Designing a minibinder against a Gemmatimonadota methyltransferase

The target was the methylated-DNA--protein-cysteine methyltransferase from Gemmatimonadota: MPGPAPDAPAAVEWTTYVSPVGRLRIVECEAGPLLVAFEPVDERLAWRVRVRGALPEVRAARGRCVRTVSWLDAYFAGPPLPRRWPWPDWLRDWWDVTPAQLAVWRTLRGVPVGATVSYEEIARTTGLVARQVGRCMATNRLAILLPCHRVVGKDGRLVGYAGGLPAKRWLLAHELRAAGVRLS

The starting design was a minibinder of 71 residues: MKIKLEISKEEFIDFLKFLDKFEKYKKKNPDSDKVKKNQKNINVLIQIVEAAKGLSEKQFKKKYEEFKKKQ

In silico complex, binder last:
């Protein structure tokens, strides 16, 4: 059984990050990123950030969000791209993450730059059904860091993306170039 | 601001050459797992190239057929 949720995060900062794929809302605490999401932020993501009382009890202030911003700067300036973000297990305790979400997100961490995976492949790997996998993609709180943009239909169709299909295509093209795959 | 995704004329032509090679390989090896896996990745790339050139799926297919006739 997992232990109780840790105390509320301290020194919570937020900022807006302007990127080639749109505006991103970033929320960061001393332990790391709490949110990376396309603006306007989906109500489901905003609500879940507040469910455990973390943000109402620890005021988020406009700040630099240095670690997340630095990673994104390196990502968009690449190649080379920064190494995969380390995901601490404690995030499951703060975000009210289901076992299904955690399994899907752990699988996503394993999909390298330059590769894609299908919803069906994830369902098979996790023992979930495809609809559960789709719902887990829709609730990704750490866009780009957790690479749901690398998930496609089994025939390669770009089904959807929280930031829109133009953003999804841009991210995939950027990563393919970084992996040494020529688009030509 | 609008998301910009661009490729050069040379990159576009090189992609069409690559696609032609893949289609020839697929014709000779239609049931291989390698073809099935790569077909997914190729379809992703086509969608990226279509967007970068401002082409519909139909327009891309037409340009690809014209390219093949010139080979």
């Amino acid at each position: 059984m997992p232990g109780p949720a840790p105390d509320a995060p301290a020194a919570v900062e937020w900022t807006t990050y302007v990127s080639p794929v749109g505006r991103l809302r970033i929320v960061e605490c001393e332990a790391g990123p709490l949110l990376v999401a396309f603006e306007p932020v989906d109500e489901r993501l905003a609500w879940r950030v507040r469910v455990r009382g973390a943000l109402p009890e620890v005021r988020a202030a406009r700040g630099r969000c240095v670690r997340t911003v630095s990673w994104l700067d390196a990502y968009f300036a690449g190649p080379p791209l920064p190494r995969r973000w380390p995901w601490p297990d404690w995030l499951r305790d703060w975000w009210d993450v289901t076992p299904a979400q955690l399994a899907v997100w752990r699988t996503l961490r394993g999909v390298p730059v330059g590769a894609t995976v299908s919803y069906e492949e994830i369902a098979r790997t996790t023992g979930l059904v495809a609809r559960q996998v789709g719902r887990c993609m829709a609730t990704n709180r750490l866009a780009i860091l957790l690479p749901c943009h690398r998930v496609v239909g089994k025939d390669g169709r770009l089904v959807g993306y929280a930031g829109g299909l133009p953003a999804k295509r841009w991210l995939l093209a950027h990563e393919l170039r970084a992996a040494g795959v020529r688009l030509s | 601001m609008k998301i910009k995704l661009e490729i050069s004329k040379e990159e576009f032509i090189d992609f069409l050459k690559f696609l032609d090679k893949f289609e020839k390989y697929k014709k000779k090896n239609p049931d291989s797992d390698k073809v099935k896996k790569n077909q997914k990745n190729i379809n992703v790339l086509i969608q990226i190239v279509e967007a970068a050139k401002g082409l519909s799926e139909k327009q891309f297919k037409k340009k690809y057929e014209e390219f093949k006739k010139k080979q």

The site comprised a target helix spanning Pro166 to Arg177 and neighboring loops around Val21, Thr116, Val152 to Leu158, and Val181 to Ser184. The binder met it with an N-terminal loop and two helices, the second of which supplied most of the contacts. All structures and outcomes here were computed rather than measured, with binding predicted from the modelled interface.

Round 1 combined Asp14Ser, Asn41Ser, Ile48Gln and Val49Pro, and was expected to reduce affinity sharply. The variant could not be placed reliably on the target. In the starting binder, Asp14 had touched the target's Ser184, Asn41 had hydrogen-bonded to its Thr116, and Ile48 had rested against its Leu172 and Ala173. Val49 had no stable contact, but proline lacks a backbone NH and may have disrupted the second helix. No single edit could be blamed, and the starting sequence remained the working design.

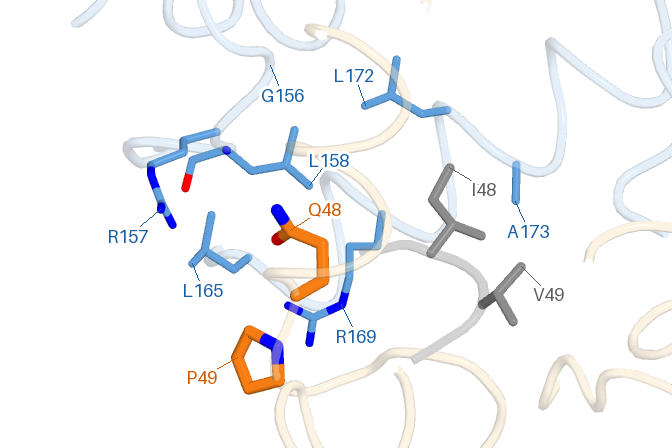
Ile48Gln and Val49Pro, overlaid on the earlier pose near target Arg169, Leu172 and Ala173, with old side chains in gray, new ones in orange and target residues in blue. Each close-up shows one of several predicted models, with close polar atoms joined by dashes; the description keeps to bonds found in a majority of the models.

In round 2, Glu10Gln, Glu11Gln, Asp14Pro and Phe15Gly together gave a large expected loss of affinity. Again no dependable binding position emerged. The binder's glutamates had made little or no contact, whereas Phe15 had leaned on the target's Leu183. Adjacent proline and glycine residues plausibly destabilized the first helix, besides removing that ring. The edits were discarded.

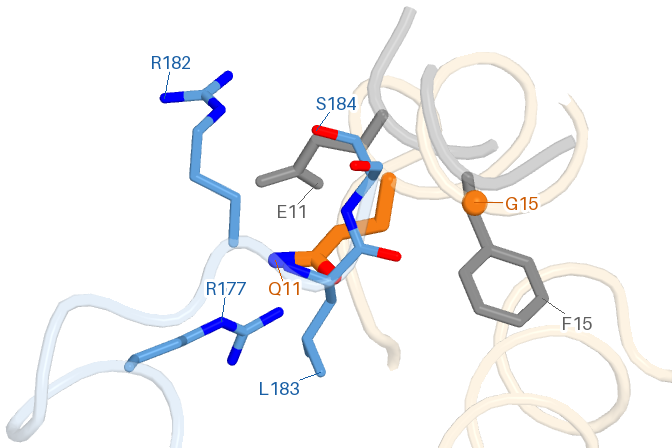
Glu11Gln and Phe15Gly, overlaid on the earlier pose beside target Arg177, Leu183 and Ser184.

Round 3 tested Val44Met alone, which was expected to reduce affinity. In the second helix, Val44 had nestled against the target's Val152, Gly156 and Leu158. Methionine kept Gly156 but otherwise reached to Thr116, Leu172 and Leu176, while the binder's Ile48 lost its hold on Leu172 and Ala173. The longer side chain apparently crowded its neighbor off the target, so valine stayed.

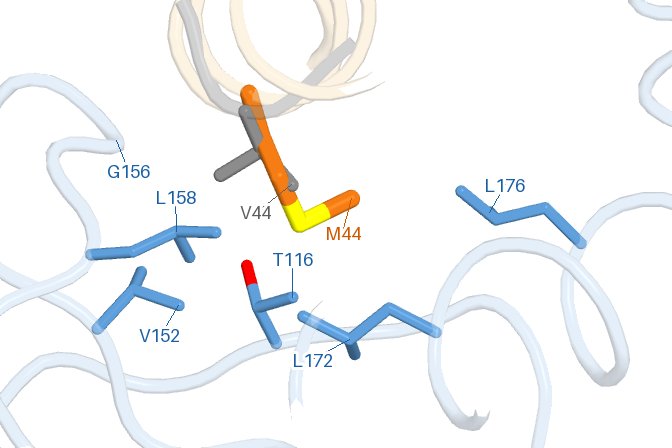
Val44Met among target Thr116, Val152, Gly156, Leu158, Leu172 and Leu176.

Ile7Val and Phe18Tyr, paired in round 4, were expected to enhance affinity. Ile7, in the binder's N-terminal loop, had grazed the target's Arg177 and Leu183, and valine grazed only Arg177. Neither ring at position 18, in the first helix, made a stable contact. The contacts therefore did not explain the gain. Both edits entered the working design.

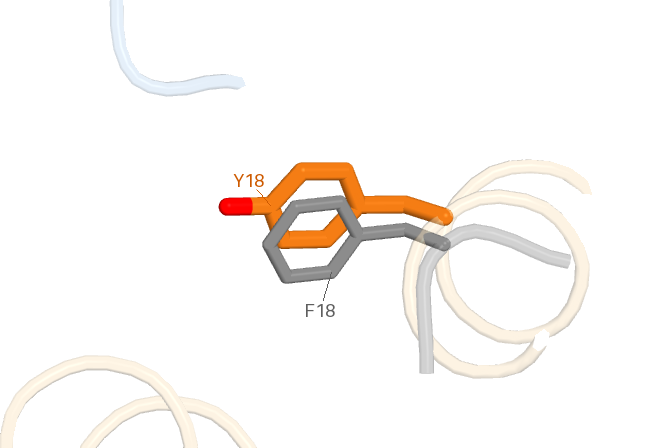
Phe18Tyr, with no target residue near enough to be drawn.

Round 5 introduced Asp14Thr and Ile48Glu, and expected affinity fell steeply. The model found no convincing arrangement of the complex. The binder's Asp14 had by then no stable contact, which made position 48 the likelier cause: a carboxylate would be costly to bury against the target's nonpolar Leu172 and Ala173. Neither edit was kept.

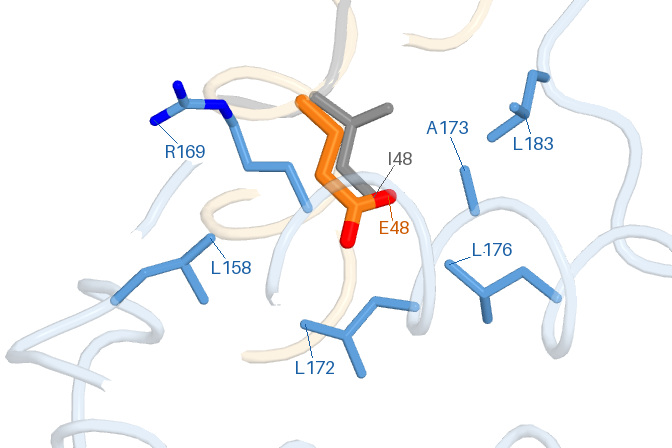
Ile48Glu, overlaid on the earlier pose near target Leu172, Ala173 and Leu176.

The single edit of round 6, Phe15Tyr, was expected to enhance affinity. In the working design, Phe15 no longer touched the target consistently, but tyrosine settled against the target's Val181. The binder's Lys34 also gained contact with Leu183, and its Asn41 gained a hydrogen bond to the Thr116 backbone. Tyrosine retains the aromatic ring while adding a polar tip, which may have suited this edge of the interface. It was carried forward.

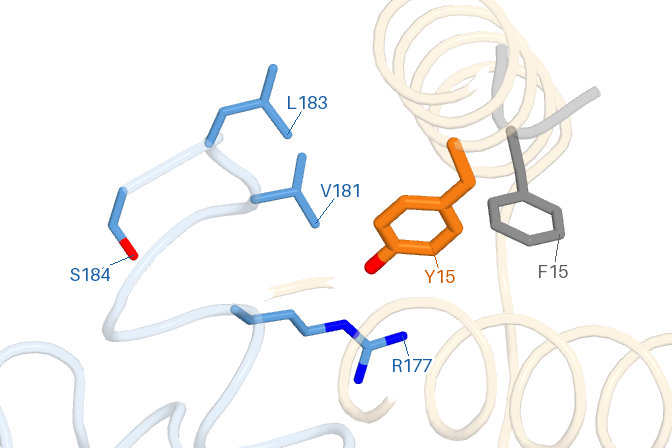
Phe15Tyr near target Arg177, Val181, Leu183 and Ser184.

In round 7, Gln47Ile was expected to reduce affinity greatly. From the second helix, Gln47 had hydrogen-bonded to the target backbone at Gly156 and Leu158. Isoleucine, whose side chain cannot form such bonds, merely brushed Gly156 and Arg157, and a new contact between the binder's Asn43 and the target's Asp155 did not compensate. This loop seemed to need a polar partner, and glutamine was retained.

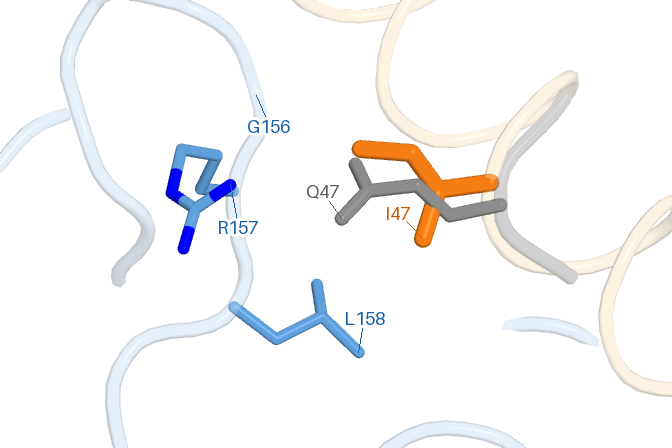
Gln47Ile beside target Gly156, Arg157 and Leu158.

Round 8 brought together Ile3Asp, Val7Tyr, Lys40Ala and Val44Thr, with a large expected drop in affinity. The binder's Ile3 had lain against the target's Val21, Pro166, Ala167 and Trp170, but aspartate made only a backbone hydrogen bond to Trp170. Lys40 had hydrogen-bonded to Thr116 and run along Val117, Ser118 and Val152, whereas alanine touched only Asp155. Thr44 traded valine's packing for a hydrogen bond to the Gly156 backbone. Tyr7 gained packing and a hydrogen bond at Ala173, but the binder's Lys4, Leu5 and Asn41 all lost interactions. The new polar contacts appeared to be poor compensation, and the set was dropped.

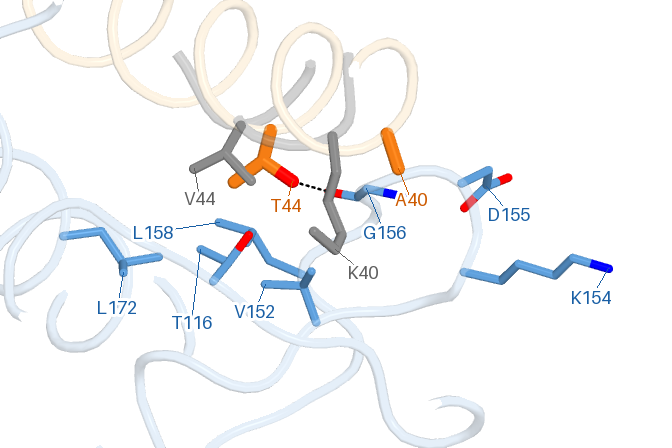
Lys40Ala and Val44Thr near target Thr116, Val152, Asp155 and Gly156.

Ile3Asp, Glu6Ala, Leu45Arg and Ile48Asp, in round 9, were expected to reduce affinity severely. The binder's placement became uncertain. Its Glu6 had bonded to the target's Arg177 through the backbone, which alanine could in principle still do. The other edits put charges where hydrophobic side chains had met the target: Ile3 by Trp170, Leu45 on Leu176, and Ile48 on Leu172 and Ala173. Burying those charges was probably unfavorable, and the working design stood.

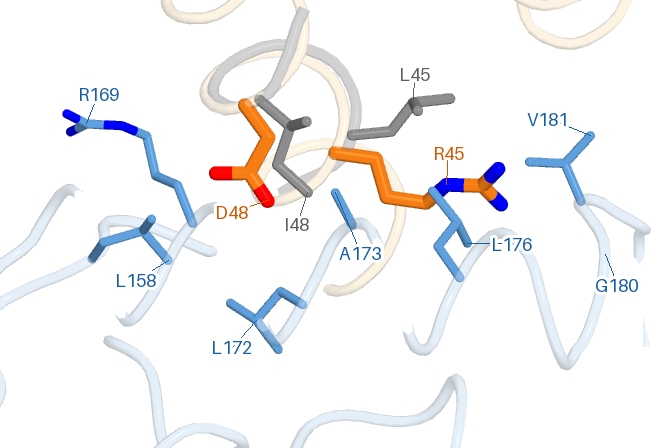
Ile48Asp and Leu45Arg, overlaid on the earlier pose near target Leu172, Ala173, Leu176 and Val181.

Round 10 paired Ser32Gly with Leu45Gln and was expected to reduce affinity. Position 32, in the loop between the binder's helices, had no stable contact before or after. Leu45 had sat against the target's Leu176, while glutamine only skimmed Leu176 and Val181. The binder's Tyr15 and Tyr18 both lost contact with Val181, and Tyr18 lost a hydrogen bond to the Arg182 backbone, interactions it had acquired since its introduction. Glu11 gained a contact with the target's Ser184. Leucine may have supported a small hydrophobic cluster here, though the glycine's effect was not isolated. Both edits were set aside.

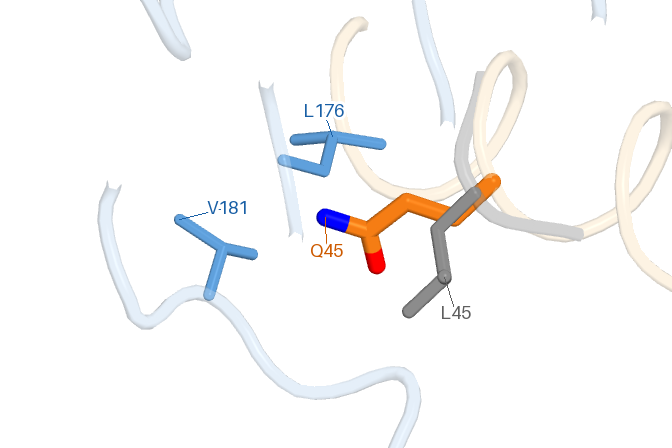
Leu45Gln beside target Leu176 and Val181.

For round 11, the edits were Leu5Phe, Val7Ile, Lys40Arg and Gln47Asn, and expected affinity declined. Phe5 kept leucine's contact with the target's Trp170 but exchanged Arg169 for Ala173 and Arg177, while Ile7, like valine, just grazed Arg177. Arg40 preserved the hydrogen bonds to Thr116 and added a salt bridge to Glu121. Asn47 touched Leu158 and hydrogen-bonded to Arg169, but lost glutamine's bonds to the loop backbone, perhaps because it was too short. Elsewhere the binder's Asn41 lost its bond to the Thr116 backbone, and Asn43 gained contact with Asp155. Any benefit from the salt bridge was outweighed, and none of the edits was adopted.

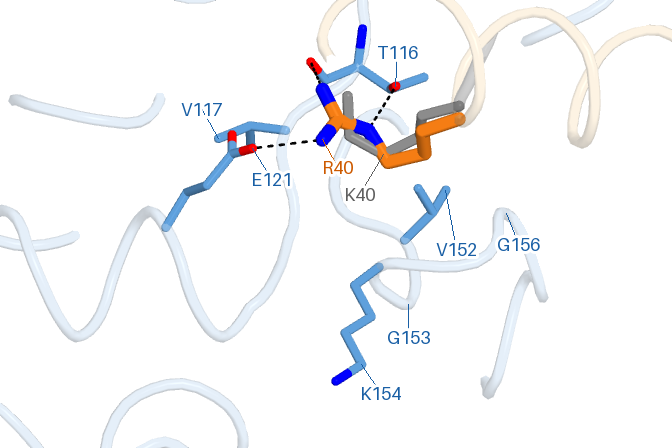
Lys40Arg near target Thr116, Val117, Glu121, Val152 and Lys154.

Phe22Arg, alone in round 12, was expected to reduce affinity drastically. No trustworthy model of the complex was obtained. The binder's Phe22, in the first helix, had touched the target's Leu183. Arginine may have spoiled that nonpolar contact, the binder's own core, or both. Phenylalanine remained.

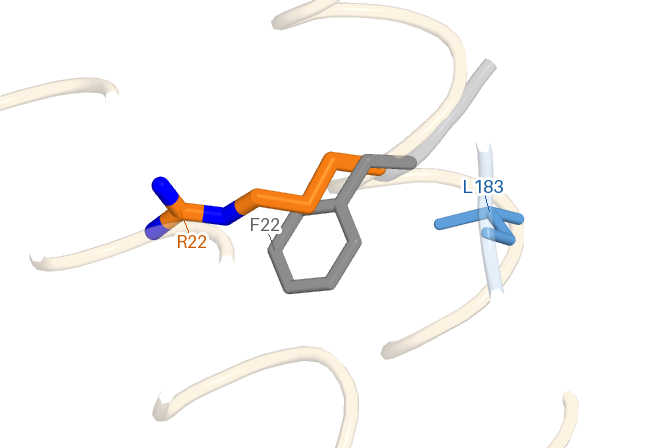
Phe22Arg, overlaid on the earlier pose beside target Leu183.

Round 13 made the edit Ile48Met, and the expected loss of affinity was large. Methionine still touched the target's Ala173 but no longer Leu172, and the binder's Lys40 lost its hydrogen bonds to Thr116. Hydrophobicity alone thus seemed insufficient. Isoleucine's compact, branched shape probably helped seat the whole helix, consistent with the poor predictions for the variants carrying glutamine, glutamate or aspartate here. Ile48 was kept.

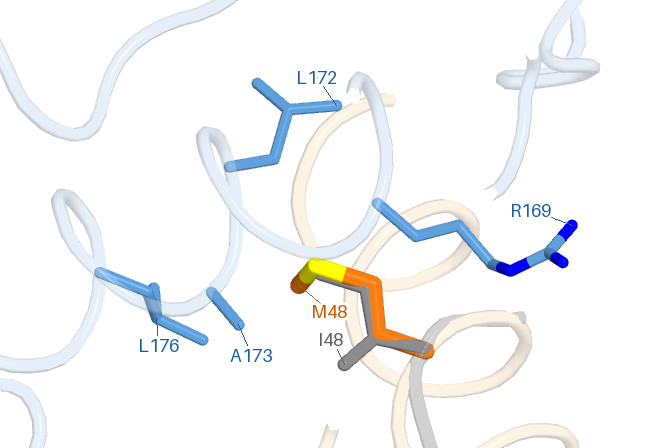
Ile48Met near target Arg169, Leu172, Ala173 and Leu176.

With Asn41Val and Gln47Val in round 14, affinity was expected to fall markedly. The variant had no well-defined position on the target. The binder's Asn41 had hydrogen-bonded to the target's Thr116, and Gln47 to the backbone of Gly156 and Leu158. Valine side chains could supply neither interaction, so the second helix presumably lost its polar anchoring at both places. The pair was not retained.

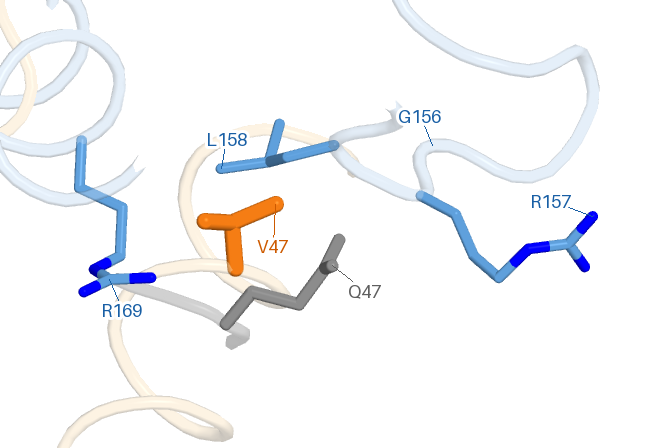
Gln47Val, overlaid on the earlier pose near target Gly156, Arg157, Leu158 and Arg169.

Round 15 combined Asp14Asn, Asp31Lys, Asn38Met and Lys40Arg, which were expected to enhance affinity. Binder positions 14 and 31 had no stable contacts before or after. Met38 touched the target's Leu183, as asparagine had, but offered it a nonpolar partner. Arg40 kept the hydrogen bonds to Thr116, exchanged contact with Ser118 for Lys154, and again formed a salt bridge with Glu121, as the binder's Lys37 now did too. Asn41 gained contact with Val181 and a bond to the Arg182 backbone, while Tyr15 left Val181 and Tyr18 left Arg182. Better charge pairing was a plausible explanation, but no edit could be credited alone, particularly since Arg40 had also appeared in round 11. All were carried forward.

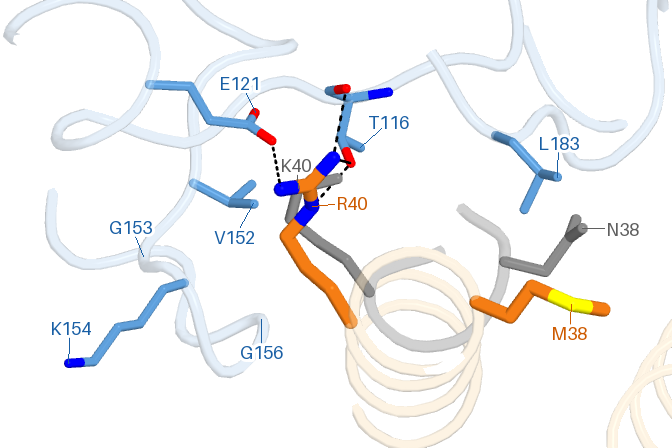
Lys40Arg and Asn38Met near target Thr116, Glu121, Val152, Lys154 and Leu183.

This variant was the best overall, with a confidently modelled interface and an expected affinity far above that of the start. It carried Ile7Val, Asp14Asn, Phe15Tyr, Phe18Tyr, Asp31Lys, Asn38Met and Lys40Arg: MKIKLEVSKEEFINYLKYLDKFEKYKKKNPKSDKVKKMQRNINVLIQIVEAAKGLSEKQFKKKYEEFKKKQ

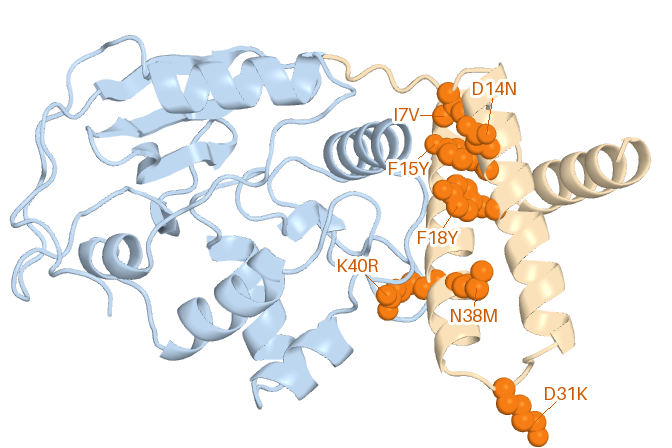
The final complex, with the target in pale blue, the binder in pale orange and side chains that differ from the start as orange spheres.

For this target, the predictions favored a second helix with closely fitting hydrophobic residues: Ile48 against the target's Leu172 and Ala173, Val44 by Gly156, and Leu45 near Leu176 and Val181. Around these, they favored the binder's Gln47 for hydrogen bonding to the loop backbone at Gly156, Asn41 for Thr116, and a long basic side chain at position 40 to reach Thr116 and, as arginine, Glu121. In the first helix they favored Tyr15 and Phe22, and the best design also offered Tyr18 to the target's Val181, Met38 to Leu183, and Ile3 to the patch around Trp170. They disfavored methionine at 44 or 48, nonpolar replacements for Gln47, and arginine at 22. On the less direct evidence of combined edits, they also disfavored polar or charged residues at 3, 45 and 48, and proline or glycine within the helices.